Designing a minibinder against a GTP-dependent dephospho-CoA kinase

The target, from Ignisphaera aggregans, has the sequence: MSITIYEMPPIFREALSKPYLYFPHGTLLLTGPREAVAYVLRSLYYTELYNMVVVGDYVCETFVRYIGIPRLCIVDGKTLRHLGTDFVREFKRKFEHVEICKNPPGYISKACQESIYRCFKEGVKSLILVYGEEDLLALASLITIPHGYVVYGIPSLGVAVSDVPSLKICVTNIFSHFKPIQTNGISGVDSY

The starting binder, of 64 residues, has the sequence: MSLSISKERRDGLIVWTFRKASGSVVVAVAREDDSPDEIDAIFRRGSEELIRDAREELARQRRR

Predicted complex (target, then binder):
């Protein structure tokens, strides 16, 4: 059985690491102490939680602890597991629907993109558990959902909030340069 | 190239908004009771990439 994954061209690596510089119409970067940033995020977006996709263990934990439960959280679980088995169980319980998808490092898998679409369309609070890495799934979310916001971490700097309608043309163009690959399985991901 | 900075205080926080005319926005948040050095570090960290980008653009314009 073959599956489709999409390989990121190396030329986009820097641009996608600093979206607040390279996507000037629609991305807000917040930086500061975690609880202070969370307070500002809550002030700005608490009426929009139902329209938010939040990507990354740390950012999802920030939302669940300090802001509220968004429409969709996408996590790989690596950071959350350091908080203990009981915390992970209670974290999962806050979502009405849970899916698993596999996403190799440096790729967007079609299976994960389809999970994002389903979870957002169904309209219940959902969690996607990613086997592999979830960082490019912020881009996958921007491409896939029809409206709302995608929230994700910028390592060592802060939290970015990207407005989907504002960025749709740009992110669709970037994704058109990703190389589709058919594969039977990839080393470095637990299973397909 | 233009960069605007606004500052507000609310609920024990200091909030700076850095905006480029191109549309980039960074919001830096500090607590009012942090030390002056910590507050300066947050301001600098939040604005650094926009300031670096502006310096690089200016340097490129000065080259022929």
């Amino acid at each position: 059985m073959s599956i489709t994954i999409y390989e990121m061209p190396p030329i986009f690596r820097e641009a996608l690491s600093k979206p607040y510089l390279y996507f000037p119409h629609g991305t807000l970067l917040l930086t500061g102490p975690r609880e202070a940033v969370a307070y500002v995020l809550r002030s700005l977006y608490y009426t929009e939680l139902y329209n938010m996709v939040v990507v990354g263990d740390y950012v999802c934990e920030t939302f669940v602890r300090y802001i509220g439960i968004p429409r969709l959280c996408i996590v790989d679980g690596k950071t959350l597991r350091h908080l203990g088995t009981d915390f992970v169980r209670e974290f999962k319980r806050k979502f009405e629907h849970v899916e698993i998808c596999k996403n190799p490092p440096g790729y967007i898998s079609k299976a994960c993109q389809e999970s994002i679409y389903r979870c957002f369309k169904e309209g219940v609070k959902s969690l996607i558990l990613v086997y592999g890495e979830e960082d490019l799934l912020a881009l996958a979310s921007l491409i896939t959902i029809p409206h709302g916001y995608v929230v994700y971490g910028i390592p060592s700097l802060g939290v970015a909030v990207s407005d989907v309608p504002s960025l749709k043309i740009c992110v669709t163009n970037i994704f058109s340069h990703f190389k589709p690959i058919q594969t039977n399985g990839i080393s470095g991901v637990d299973s397909y | 190239m233009s960069l605007s900075i606004s500052k507000e205080r609310r609920d024990g926080l200091i909030v700076w908004t850095f905006r480029k005319a191109s549309g980039s926005v960074v919001v830096a948040v500090a607590r009012e009771d942090d030390s002056p050095d910590e507050i300066d570090a947050i301001f600098r960290r939040g604005s650094e990439e926009l300031i670096r980008d502006a310096r690089e653009e200016l340097a490129r314009q000065r080259r022929r």

The site combines a target strand (Thr27 to Thr31), a helix bearing Ala36, Tyr39 and Val40, the stretch from Lys18 to His25, and Leu157. The binder's third strand pairs with the target strand through backbone hydrogen bonds, while its helix reaches Tyr20, Pro33 and Leu157. All structures and binding effects here are computed, not measured. Each trial mutates the template, meaning the best design so far.

In trial 1, changing Val29 to Trp is predicted to make binding far weaker. Binder Val29, on the pairing strand, makes a backbone hydrogen bond with target Thr31 and packs against Ala36 and Val40. The variant has no reliable pose, suggesting that the indole is too large for this space.

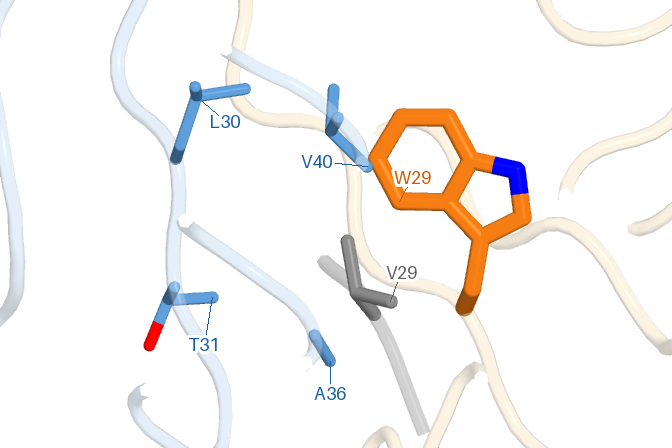
Val29 to Trp near target Thr31, Ala36 and Val40, with the old side chain gray, the new one orange and target residues blue. Each close-up shows one of several predicted models, with close polar atoms joined by dashes; the text counts only contacts that most of the models share.

With Arg45 to Lys and Leu50 to Phe in trial 2, binding is expected to decrease. In the binder helix, Arg45 rests on target Leu157 and Leu50 only grazes Leu21. No dependable pose emerges, and neither mutation can be blamed alone.

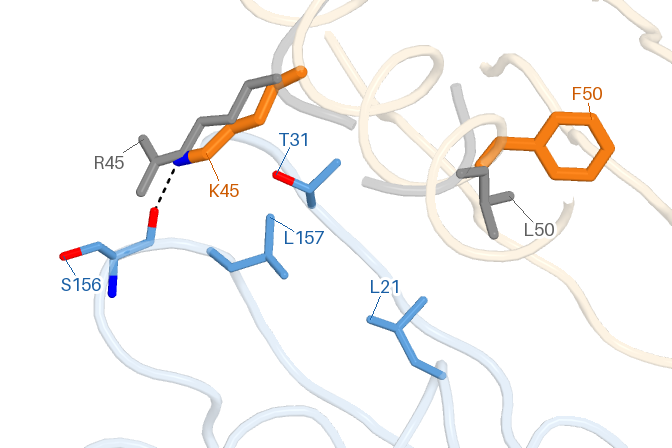
Arg45 to Lys and Leu50 to Phe near target Leu21, Thr31 and Leu157.

Trial 3, Gly23 to Trp, gives a modelled interface worse than the template's. Gly23, early in the third strand, hardly meets target Pro24 and His25. Trp packs against both, and binder Leu13 gains contact with Ala36, so the contacts do not explain the loss.

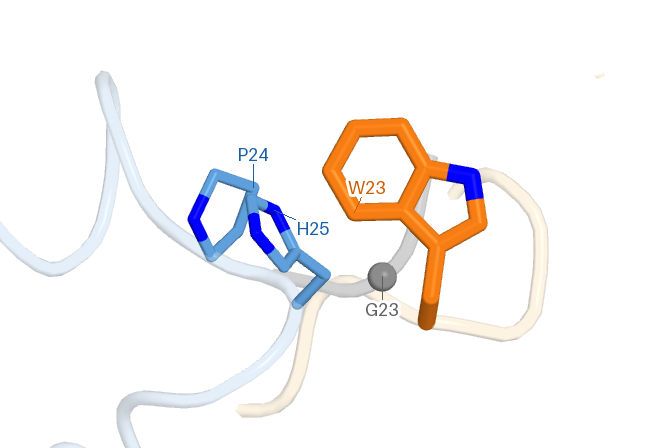
Gly23 to Trp beside target Pro24 and His25.

In trial 4, changing Ser22 to Asp is predicted to make binding far tighter. Ser22, in a binder loop, only brushes target Pro24 and His25. Asp22 hydrogen bonds to His25 through its backbone, and binder Glu49 gains a hydrogen bond to Tyr20. Asp often stabilizes turns, so it may help by shaping the loop. This variant becomes the template.

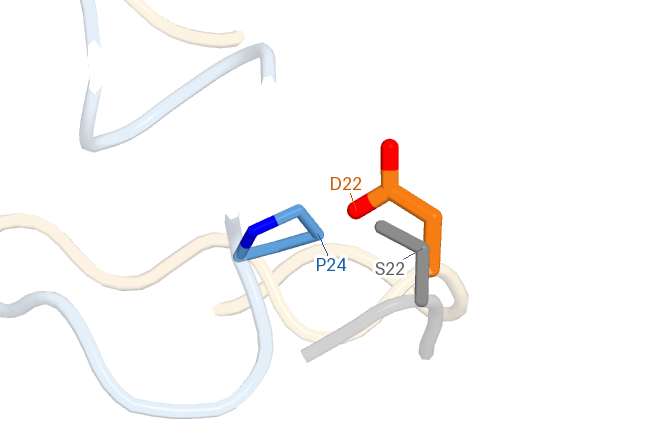
Ser22 to Asp beside target Pro24.

When trial 5 repeats Val29 to Trp on the new template, binding is again expected to fall steeply. Valine's contacts with target Thr31, Ala36 and Val40 give way to an uncertain placement. Asp22 apparently cannot offset the bulk.

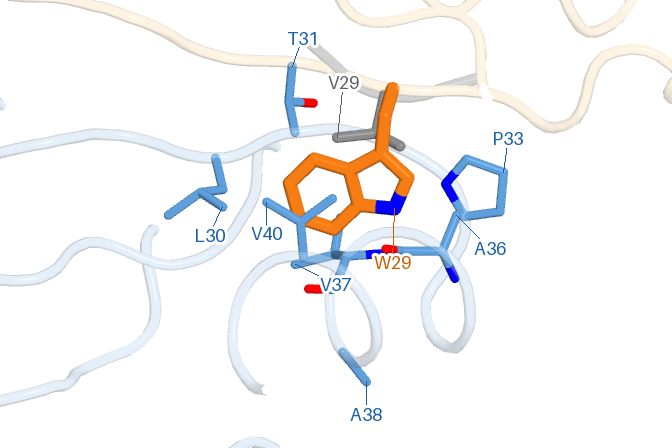
Val29 to Trp superimposed on the template's pose, near target Thr31, Ala36, Val37 and Val40.

Trial 6 combines Val29 to Trp with Glu49 to Leu, and the computed interface is far worse. Glu49, in the binder helix, hydrogen bonds to target Tyr20 and packs on Tyr20 and Leu157. The binder now sits differently, and neither new residue holds a consistent contact. Leucine cannot make that hydrogen bond, but Trp29 is harmful alone, so leucine's share is unknown.

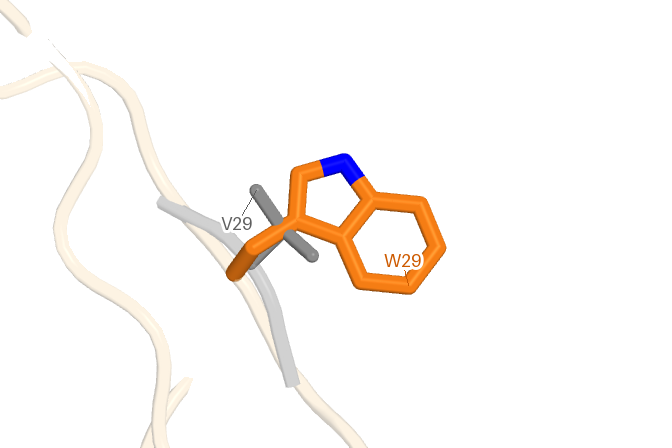
Val29 to Trp in superimposed binders, with no target residue near enough to draw.

In trial 7, changing Ala28 to Val and Leu50 to Val is predicted to weaken binding greatly. Binder strand position 28 skims target Thr31 before and after. Position 50 loses its light touch on Leu21, and binder Arg45 leaves Leu157. Valine is a poor helix former and might disturb the helix, but the two mutations are not separated.

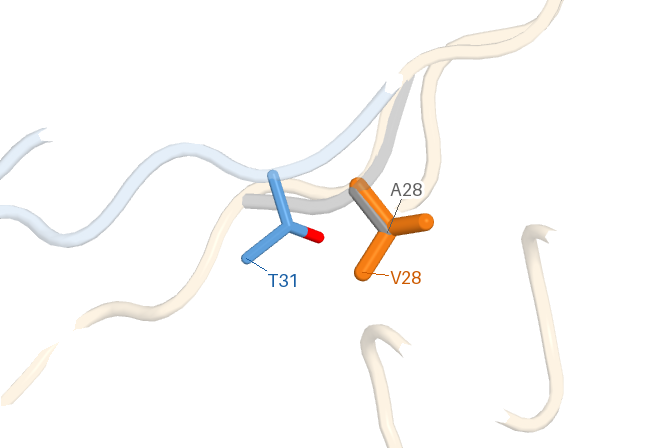
Ala28 to Val beside target Thr31.

With Asp22 to Glu in trial 8, binding is expected to drop sharply. The loop keeps its charge and its backbone hydrogen bond to target His25, so the contacts offer no explanation. Since both Ser and Glu fare far worse than Asp, the loop may need a carboxylate on a short side chain.

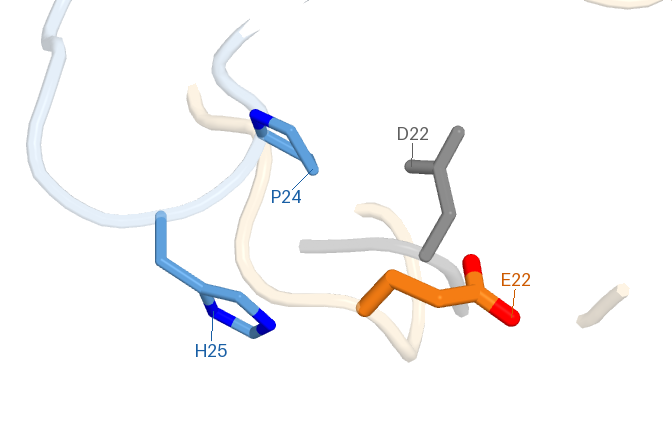
Asp22 to Glu beside target Pro24 and His25.

Trial 9, Arg31 to Thr, yields a far poorer modelled interface. Binder Arg31, late in the third strand, forms a salt bridge with target Glu35, and the variant has no trustworthy pose. Threonine lacks both the charge and the reach, which plausibly accounts for the loss.

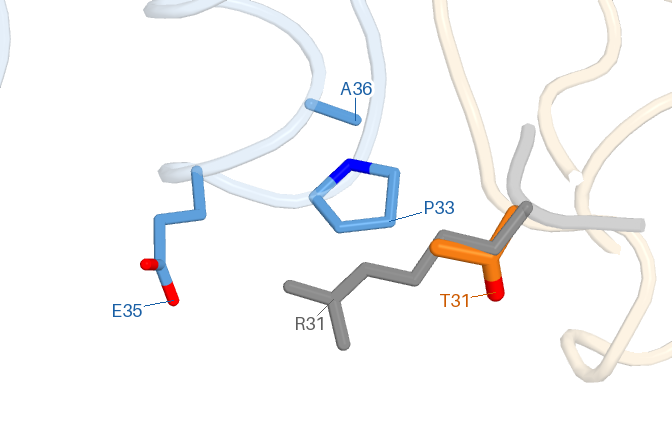
Arg31 to Thr superimposed on the template's pose, near target Pro33, Glu35 and Ala36.

In trial 10, changing Leu50 to Ile is predicted to leave binding about the same. The faint contact from the binder helix to target Leu21 disappears and the pose changes, so the tie does not show that the two residues are interchangeable. The template is retained.

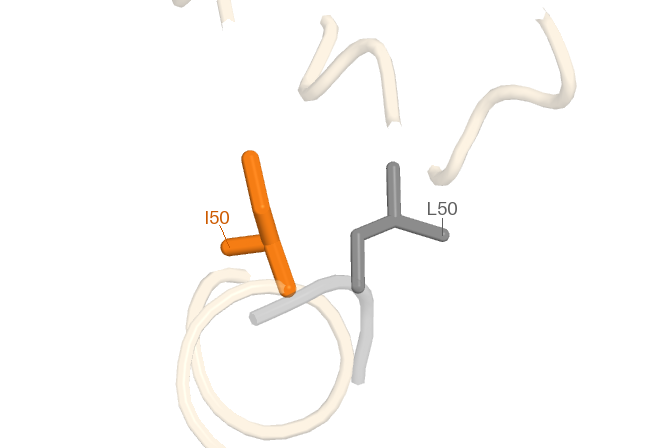
Leu50 to Ile in superimposed binders, with no target residue near enough to draw.

With Arg45 to Pro in trial 11, binding is expected to decrease greatly, and no convincing pose is found. Proline removes the long side chain that lies on target Leu157. It also lacks the amide hydrogen that a helix needs, so the binder's own fold may suffer.

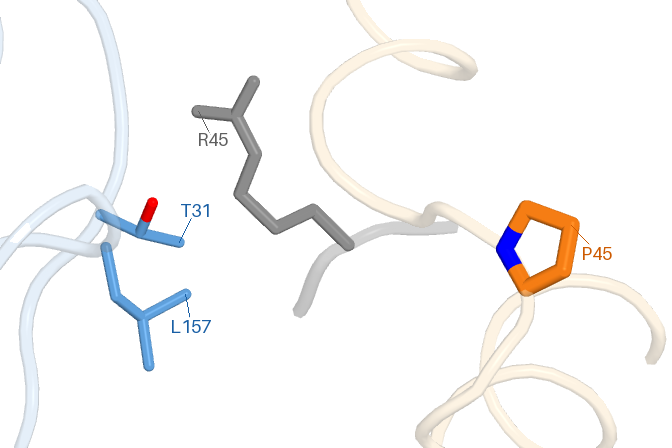
Arg45 to Pro superimposed on the template's pose, near target Thr31 and Leu157.

Trial 12, Gly23 to Leu, gives a computed interface far worse than the template's. Glycine lies lightly against target Pro24 and His25, whereas the variant cannot be placed with confidence. As Trp also loses here, the binder may rely on backbone angles that glycine adopts most easily.

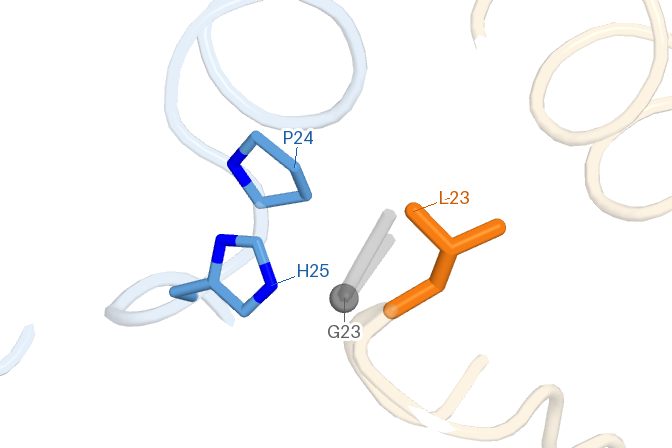
Gly23 to Leu beside target Pro24 and His25.

In trial 13, changing Ser24 to Lys and Val27 to Ile is predicted to tighten binding. Both lie on the binder's third strand. In this template Ser24 scarcely touches the target, while Lys24 packs on Leu21 and hydrogen bonds to its backbone. Ile27 keeps valine's packing on target Leu28 and backbone bonds with Leu29 and Thr31, but loses Leu30. Elsewhere, binder Arg10 gains a hydrogen bond to Ser43, and Asp22 loses its bond to His25. Lysine's reach may help, though neither mutation is tested alone. Both enter the template.

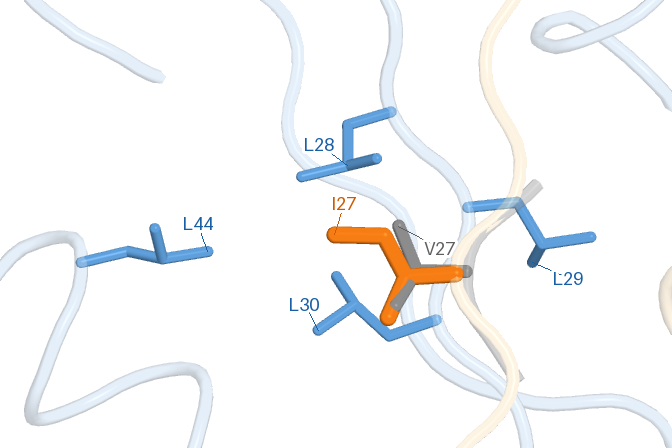
Val27 to Ile near target Leu28, Leu29, Leu30 and Leu44.

With Leu13 to Tyr in trial 14, binding is expected to increase. On the binder's second strand, both residues pack against target Ala36 and Tyr39, and binder Val29 now also reaches Val37. The aromatic ring may cover this face of the target helix more fully. Tyr13 is carried forward.

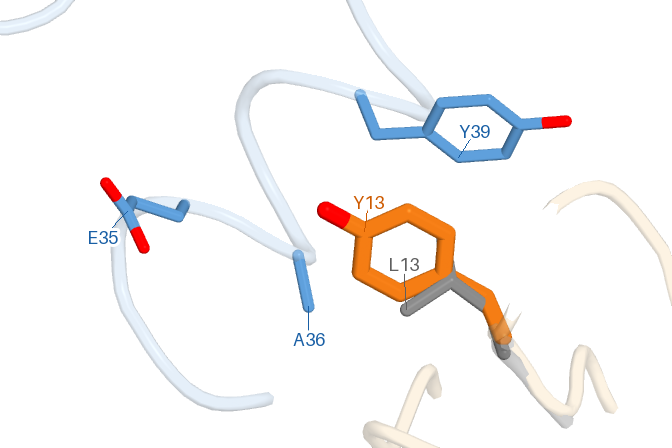
Leu13 to Tyr near target Glu35, Ala36 and Tyr39.

Trial 15, Ile27 to Phe, gives a modelled interface roughly equal to the template's. Binder Ile27 packs on target Leu28 and pairs with Leu29 and Thr31, but Phe27 makes no lasting contact in an altered pose. The contacts do not explain the tie, and Ile27 stays.

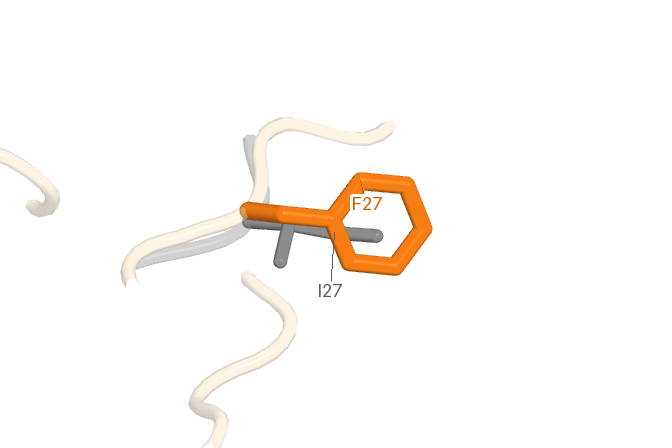
Ile27 to Phe in superimposed binders, with no target residue near enough to draw.

The best design comes from trial 14 and carries Leu13 to Tyr, Ser22 to Asp, Ser24 to Lys and Val27 to Ile. It is predicted to bind far better than the start, with a confidently modelled interface.

Its sequence is: MSLSISKERRDGYIVWTFRKADGKVVIAVAREDDSPDEIDAIFRRGSEELIRDAREELARQRRR

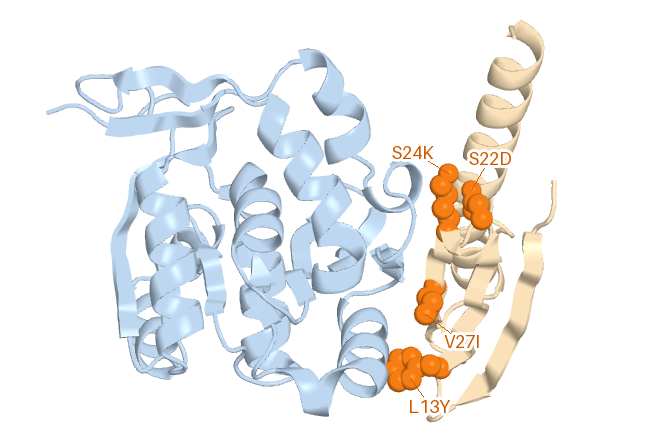
The final complex, with the target pale blue, the binder pale orange and side chains that differ from the start as orange spheres.

The predictions favor a binder whose strand, at positions 25, 27 and 29, pairs with target Leu29 and Thr31 and carries compact, branched hydrophobic side chains, notably Val29 against Ala36, Val37 and Val40. Around that core, they favor an aromatic Tyr13 on target Tyr39, a long, positive Arg31 at Glu35, and Asp22 followed by Gly23 near His25. Lys24 and Ile27 are supported as a pair. The binder helix contributes Arg45 on target Leu157 and Glu49 hydrogen bonded to Tyr20. The predictions argue against Trp at binder position 29, large hydrophobic residues at 23, Glu at 22, Thr at 31 and Pro at 45.